Swapping side chains on a nanobody against an archaeal IF2/IF5 domain protein

The target was an archaeal translation initiation factor IF2/IF5 domain-containing protein, possibly just one domain of it: MLVIEINDKEYSELLDRAFSKLPTLEAEKSDFVIPTVESMVQGNKTIIRNMAIIADKARRDVSDIARYLSREFGVPTSMEDQRLVLTGKFAQEQLDKEIHKYFETYVICRECHKPDTHLENAGRGMLMLVCEACGARYGLKNY

The starting binder was this nanobody: QVQLVESGGGLVQPGRSLRLSCAASGYSISFFTLAWYRQAPGKQRELVASINDEGSTDYADSVKGRFTISRDNGKNTVYLQMNSLKPEDTAVYYCNVLYTPYWGQGTQVTVSS

Backbone model:
């Protein structure tokens, strides 16, 4: 009978390779980070410089998020050179708050907590969130 | 600069209680979801409890009925009341503003006879 001797380093390397092939399912919720708003006040306007990054992270059109912000702040919005411009002076903290609220309400699935979702118009002032990861579907107020 | 500082950990006997606090500075927590996580030696960090800006709570099954998360927005602080502690609750406890990179450094809780 041949005894195969494996040193501690080889054993540790085998374990590392085995664990590196496991799915990373257990860390999904804690790994998703909502981008911090990058904004500046310029006169009577507030400019969000990274709106495209935020929209991309949400997998949404910038116009959808702009419509949400316009409604929540009660001000007009427009796009200027890839930047979102809000009429009025808003602190970065106020914008971060509303962006987080948007993600938690309209992007992140309440059942599986993954951000892989889309919205469908359900009529009568309602939206349907559809989770592409777990298949959950539920209604939300339109914005 | 955002800081989260946990406190209230310690060594206790099974069946006893502890109350953890997490004080935030440099950032208002009023409109965010706050969470407590824990990490035991050799294990992955797990969500223990969360509380949203409207006060709705969620708990891991292993702590339901024993742990209560609460918040005091006026003190910019989140709490975890831990009752009926078991050896399995031994871990470093972290507070977090959910979906942000803002974490505390952790407070050790050890439950042992």
């Amino acid at each position: 009978m041949l005894v195969i001797e494996i040193n501690d380093k080889e054993y540790s390397e085998l374990l590392d390779r085995a664990f590196s092939k496991l799915p990373t399912l257990e860390a999904e919720k804690s790994d998703f980070v909502i981008p911090t708003v990058e904004s500046m006040v310029q006169g009577n306007k507030t400019i969000i410089r990274n709106m495209a990054i935020i929209a991309d992270k949400a997998r949404r059109d910038v116009s959808d998020i702009a419509r949400y912000l316009s409604r929540e702040f009660g001000v007009p919005t427009s796009m200027e050179d890839q930047r979102l411009v809000l009429t009025g002076k808003f602190a970065q903290e106020q914008l971060d708050k509303e962006i987080h609220k948007y993600f938690e309400t309209y992007v992140i699935c309440r059942e599986c907590h993954k951000p892989d979702t889309h919205l469908e118009n359900a009529g009568r002032g309602m939206l349907m969130l559809v989770c592409e990861a777990c298949g959950a579907r539920y209604g939300l107020k339109n914005y | 600069q955002v800081q989260l500082v946990e406190s209230g950990g310690g060594l206790v006997q099974p069946g006893r209680s502890l109350r953890l606090s997490c004080a935030a500075s440099g950032y208002s927590i009023s409109f965010f979801t706050l969470a407590w996580y824990r990490q035991a030696p050799g294990k992955q960090r797990e969500l223990v409890a969360s509380i949203n800006d409207e006060g709705s709570t969620d708990y891991a099954d292993s702590v339901k009925g024993r742990f209560t998360i609460s918040r005091d927005n006026g003190k910019n602080t989140v709490y975890l009341q831990m009752n009926s502690l078991k050896p399995e609750d031994t871990a470093v406890y972290y507070c977090n503003v959910l979906y942000t990179p803002y974490w505390g450094q952790g407070t050790q809780v050890t439950v042992s006879s």

The site combined helical target residues (S30, D31, Q92, E93, D96, K97, H100, E104) with loop residues (F32 through T36, I108, H113). The nanobody, numbered sequentially rather than by an antibody scheme, met it mainly through CDR1 and CDR3. All structures and binding effects here were computed, and none was measured.

The first mutant was Y99I, in CDR3. The tyrosine lay against target F32, I34, E104 and I108, and its backbone hydrogen-bonded to that of I34. Predicted affinity decreased sharply, and no reliable pose emerged. A short, branched side chain probably could not cover this largely hydrophobic patch as the ring had.

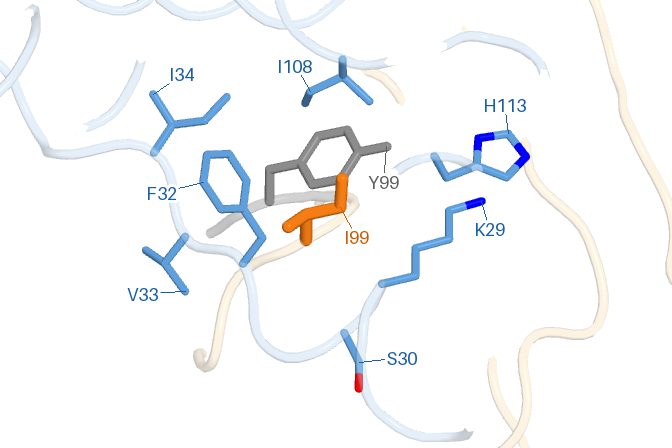
Y99I overlaid on the starting pose near target F32, I34 and I108, with the old side chain gray, the new one orange and target residues blue. Here and below, any dashes link polar atoms that lie close in one sampled model; the description keeps to bonds found in a majority of the models.

Y99F removed only the hydroxyl from that same tyrosine. It ranked worse than the start. The phenylalanine kept the same partners and the backbone bond, but the pose shifted and binder F32 came off target K97. The hydroxyl may have helped seat the ring at the patch's polar edge, although no hydrogen bond from it was identified.

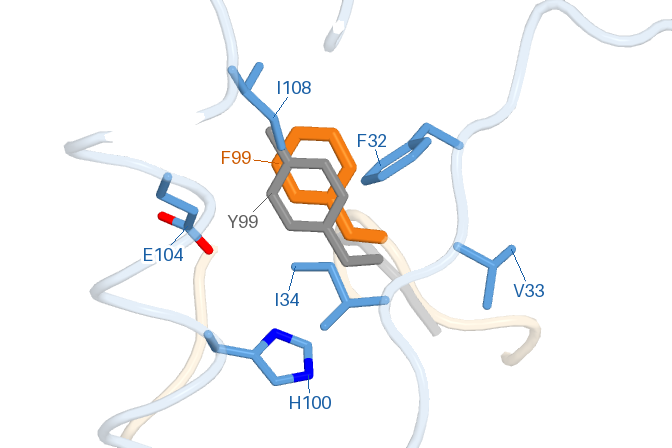
Y99F among target F32, V33, I34, H100, E104 and I108.

Y27F made the same chemical change in CDR1, where the tyrosine only grazed target D96. The mutant underperformed in silico and could not be placed with confidence. A hydroxyl can donate a hydrogen bond to a carboxylate, which might have mattered here, but so faint a contact was thin evidence.

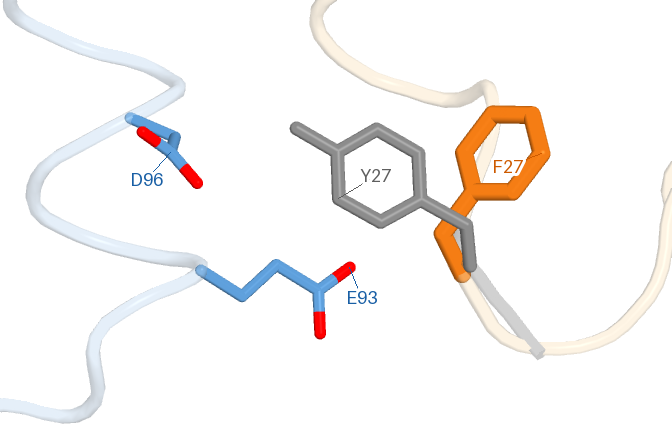
Y27F overlaid on the starting pose beside target E93 and D96.

Next door, S28N replaced a CDR1 serine that brushed target E93. The modelled interaction got stronger, and this became the current lead. The pose shifted, yet the asparagine touched E93 just as lightly. An amide is a reasonable neighbor for glutamate, but the contacts did not account for the gain.

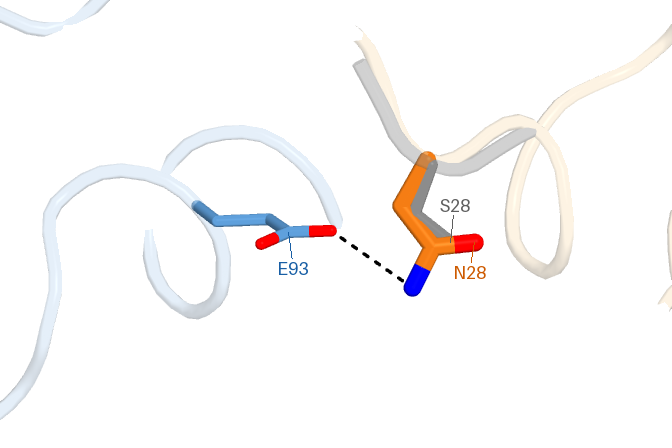
S28N next to target E93.

On that background, L34M changed a CDR1 leucine with no consistent target contact. Predicted affinity was essentially unchanged, so the current lead stood. The methionine also stayed clear of the target despite some movement of the pose, and the position seemed to accept either hydrophobic residue.

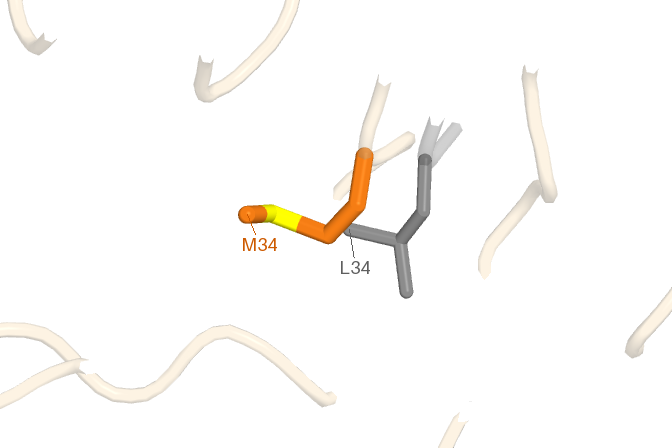
L34M, with no target residue near enough to be drawn.

L98I altered a CDR3 leucine that had only a glancing contact with target H100. It ranked worse than the current lead. In a shifted pose, the isoleucine lay against target K29, and binder W103 picked up target S30, so new contacts did not amount to a better design. Branching close to the backbone may have changed how CDR3 sat.

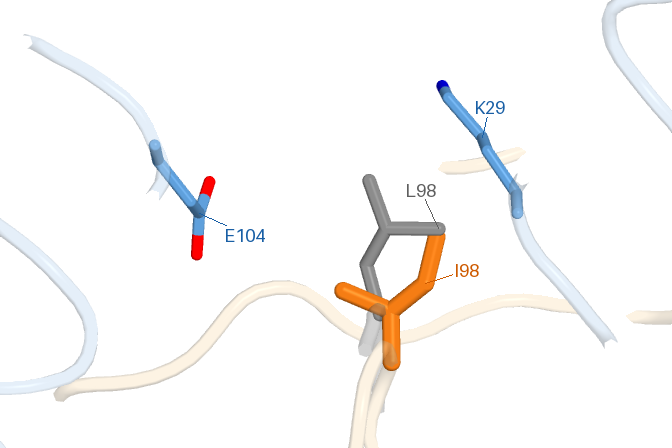
L98I with target K29 and E104.

G26T/F31S/T100N changed both loops. In the binder's CDR1, G26 had no lasting contact and F31 rested on target K97, while T100 in its CDR3 skimmed target V33 and H100. The combination underperformed in silico and bound in a different modelled pose. The new T26 still made no steady contact, S31 retained K97, and N100 lightly touched target T36 and H100. Losing the glycine's flexibility could have reshaped CDR1, but no swap could be singled out.

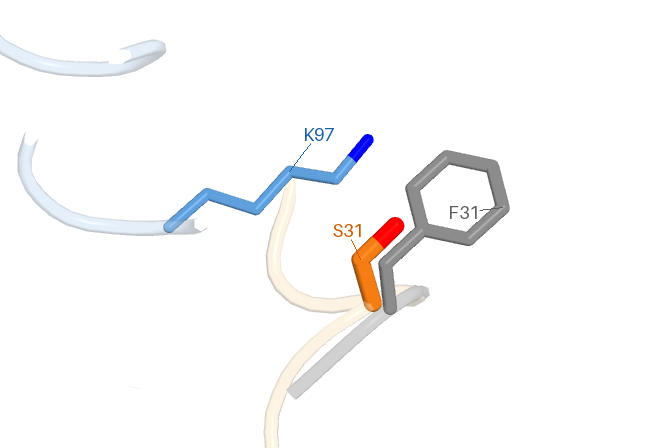
The F31S swap of this mutant beside target K97.

In F32E/L98Y/Y99L, the binder gave up F32, which in the current lead sat against target D96 and H100, along with L98 at the edge of H100 and Y99 on the hydrophobic patch. The modelled interaction got much weaker, leaving no trustworthy pose. Two interface rings had gone and a carboxylate had been introduced near D96. Any of these changes, or the added bulk at 98, might have been responsible.

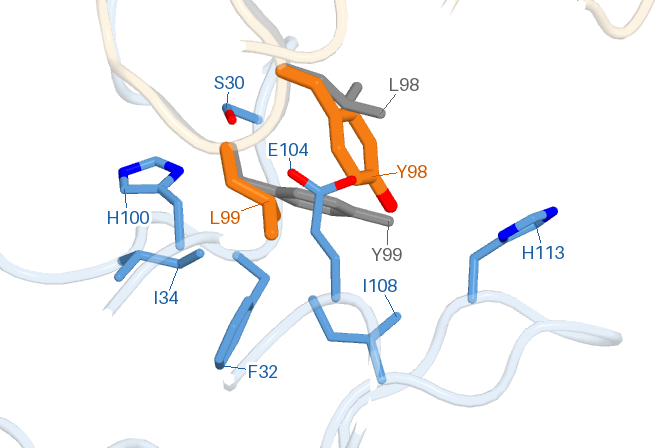
Y99L and L98Y overlaid on the lead's pose near target F32, I34, H100, E104 and I108.

T33D replaced the CDR1 threonine that hydrogen-bonded to target E104. It ranked far worse, and the nanobody found no convincing placement. The likely reason was that a hydroxyl donor had become a negative charge, which would both lose the bond and repel the glutamate.

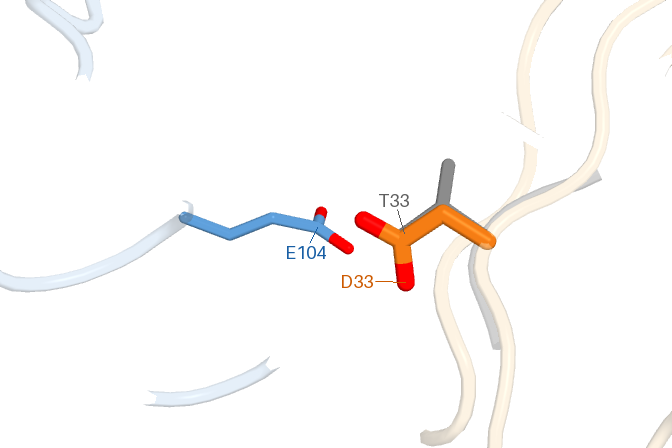
T33D overlaid on the lead's pose opposite target E104.

Y99F then came up again, now alongside N28, with the tyrosine still on target F32, I34, E104 and I108. Predicted affinity fell steeply, and this time there was no dependable pose. With the same direction on both backgrounds, the position appeared to need tyrosine specifically and not merely an aromatic ring.

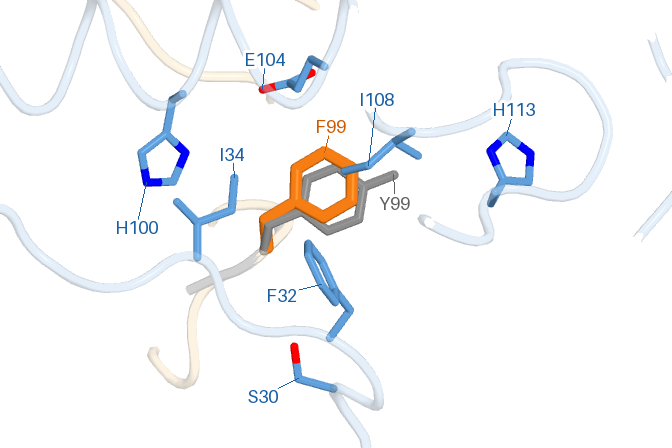
Y99F overlaid on the lead's pose near target F32, I34, E104 and I108.

T100F put a large ring in place of the CDR3 threonine that skimmed target V33 and H100. It ranked about level with the current lead and was not kept. The phenylalanine settled against target T36. As the pose shifted, binder Y27 packed against target E93 and D96 and hydrogen-bonded to D96, while binder Y99 lost target E104. The gains and the loss may have offset each other.

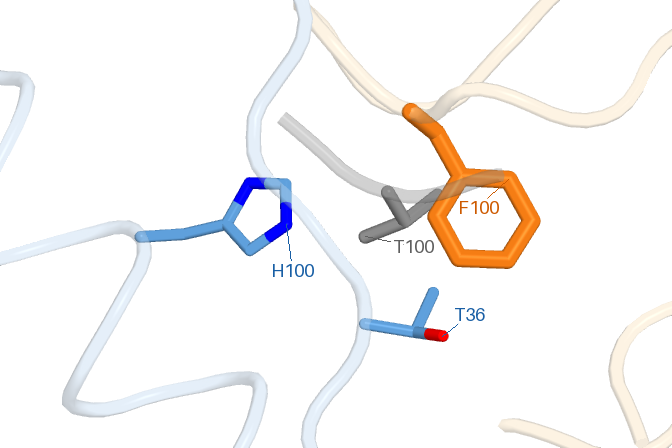
T100F with target T36 and H100.

N28F/F31H/T33E changed CDR1 residues that, respectively, brushed target E93, rested on K97 and hydrogen-bonded to E104. The mutant underperformed badly in silico, with no credible pose. An acid at 33 facing E104 echoed T33D and was a plausible cause, though the other swaps could have contributed.

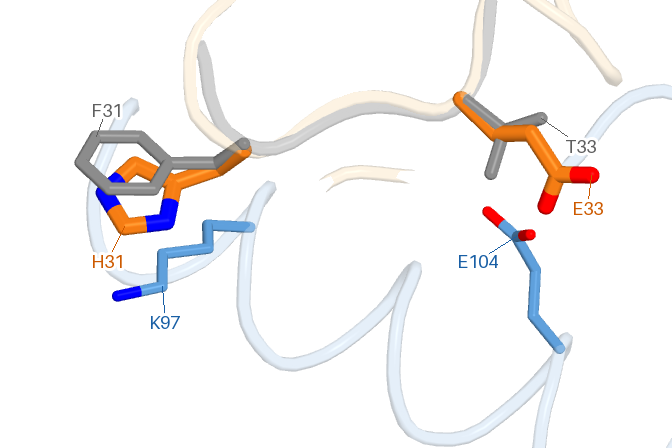
F31H and T33E overlaid on the lead's pose near target K97 and E104.

L98S shrank the CDR3 leucine at the edge of target H100. The modelled interaction held roughly steady, and the current lead stayed. The pose moved, and serine grazed H100 much as leucine had. Hydrophobic bulk therefore seemed dispensable here, suggesting that isoleucine's trouble had been its shape.

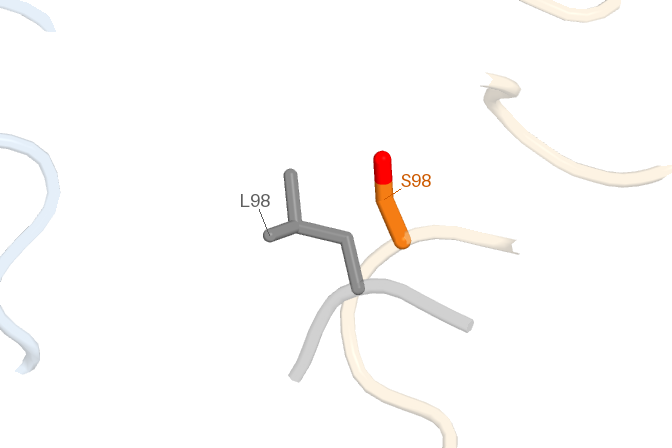
L98S, shown without target residues because none was close enough to be drawn.

F31S/L34M/P101E combined swaps at binder F31, which rested on target K97, L34, which had no steady contact, and P101 in CDR3, which lay against target E26. It outperformed the current lead in silico and took its place, carrying all three swaps forward. In the shifted pose, S31 kept K97, M34 stayed off the target, and E101 packed against target V33. Replacing proline may have let CDR3 settle differently. L34M alone had been neutral, but neither of the other swaps was tested singly, so the credit could not be assigned.

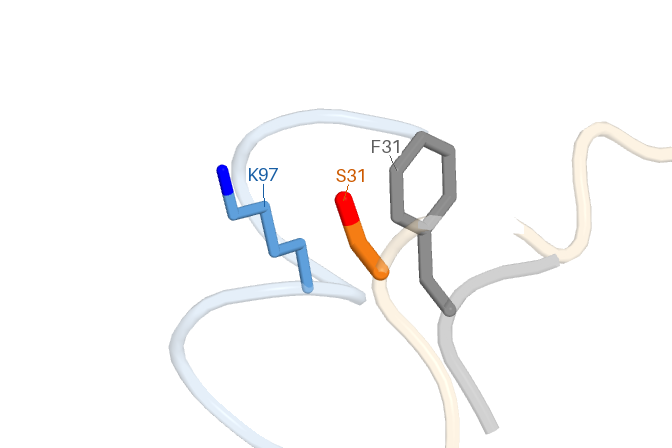
The F31S swap of F31S/L34M/P101E against target K97.

T100N was made on this new background, where the threonine still skimmed target V33 and H100. Predicted affinity increased, and the swap was kept. The asparagine lightly touched target V33, T36 and H100. The pose shifted, with binder Y27 gaining packing on target E93 and D96 and a hydrogen bond to D96, and binder Y99 losing target E104. T100F had made that same exchange on the previous lead without benefit, so it was probably not the whole explanation. A modest polar side chain may have fitted this rim better. Both F31S and T100N had appeared in a losing mutant, which showed how a combination can hide usable swaps.

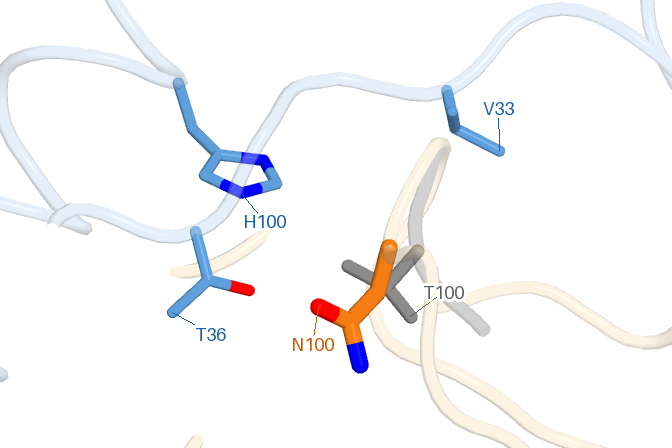
T100N near target V33, T36 and H100.

The best design overall was S28N/F31S/L34M/T100N/P101E, which ranked far better than the start and had a confidently predicted interface: QVQLVESGGGLVQPGRSLRLSCAASGYNISSFTMAWYRQAPGKQRELVASINDEGSTDYADSVKGRFTISRDNGKNTVYLQMNSLKPEDTAVYYCNVLYNEYWGQGTQVTVSS

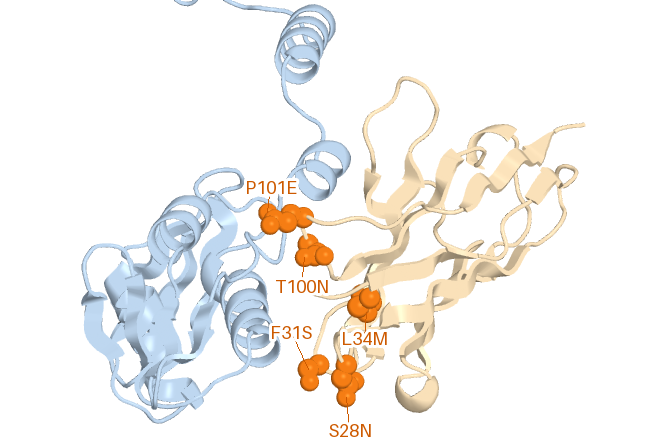
The final complex, with the target pale blue, the binder pale orange and side chains that differ from the start as orange spheres.

Taken together, the predictions favored a tyrosine at binder 99, covering target F32, V33, I34 and I108 and pairing backbone to backbone with I34. They favored threonine at binder 33 as a hydrogen-bond partner for target E104, and tyrosine at binder 27, bonded to target D96 and lying against E93. Binder F32 spanned target E93, D96, K97 and H100, so a ring looked appropriate there, although it was never changed alone.

Around that core, the best model used polar side chains: binder S31 on target K97, N100 at the rim, and E101 packed on target V33 and hydrogen-bonded to T36. Binder N28 and L98 bonded through their backbones to target E93 and H100, respectively. Asparagine was preferred to serine at 28, while 98 tolerated leucine or serine and 34 tolerated leucine or methionine. The predictions argued against an acid at binder 33, isoleucine at 98, and giving up either tyrosine, even for phenylalanine.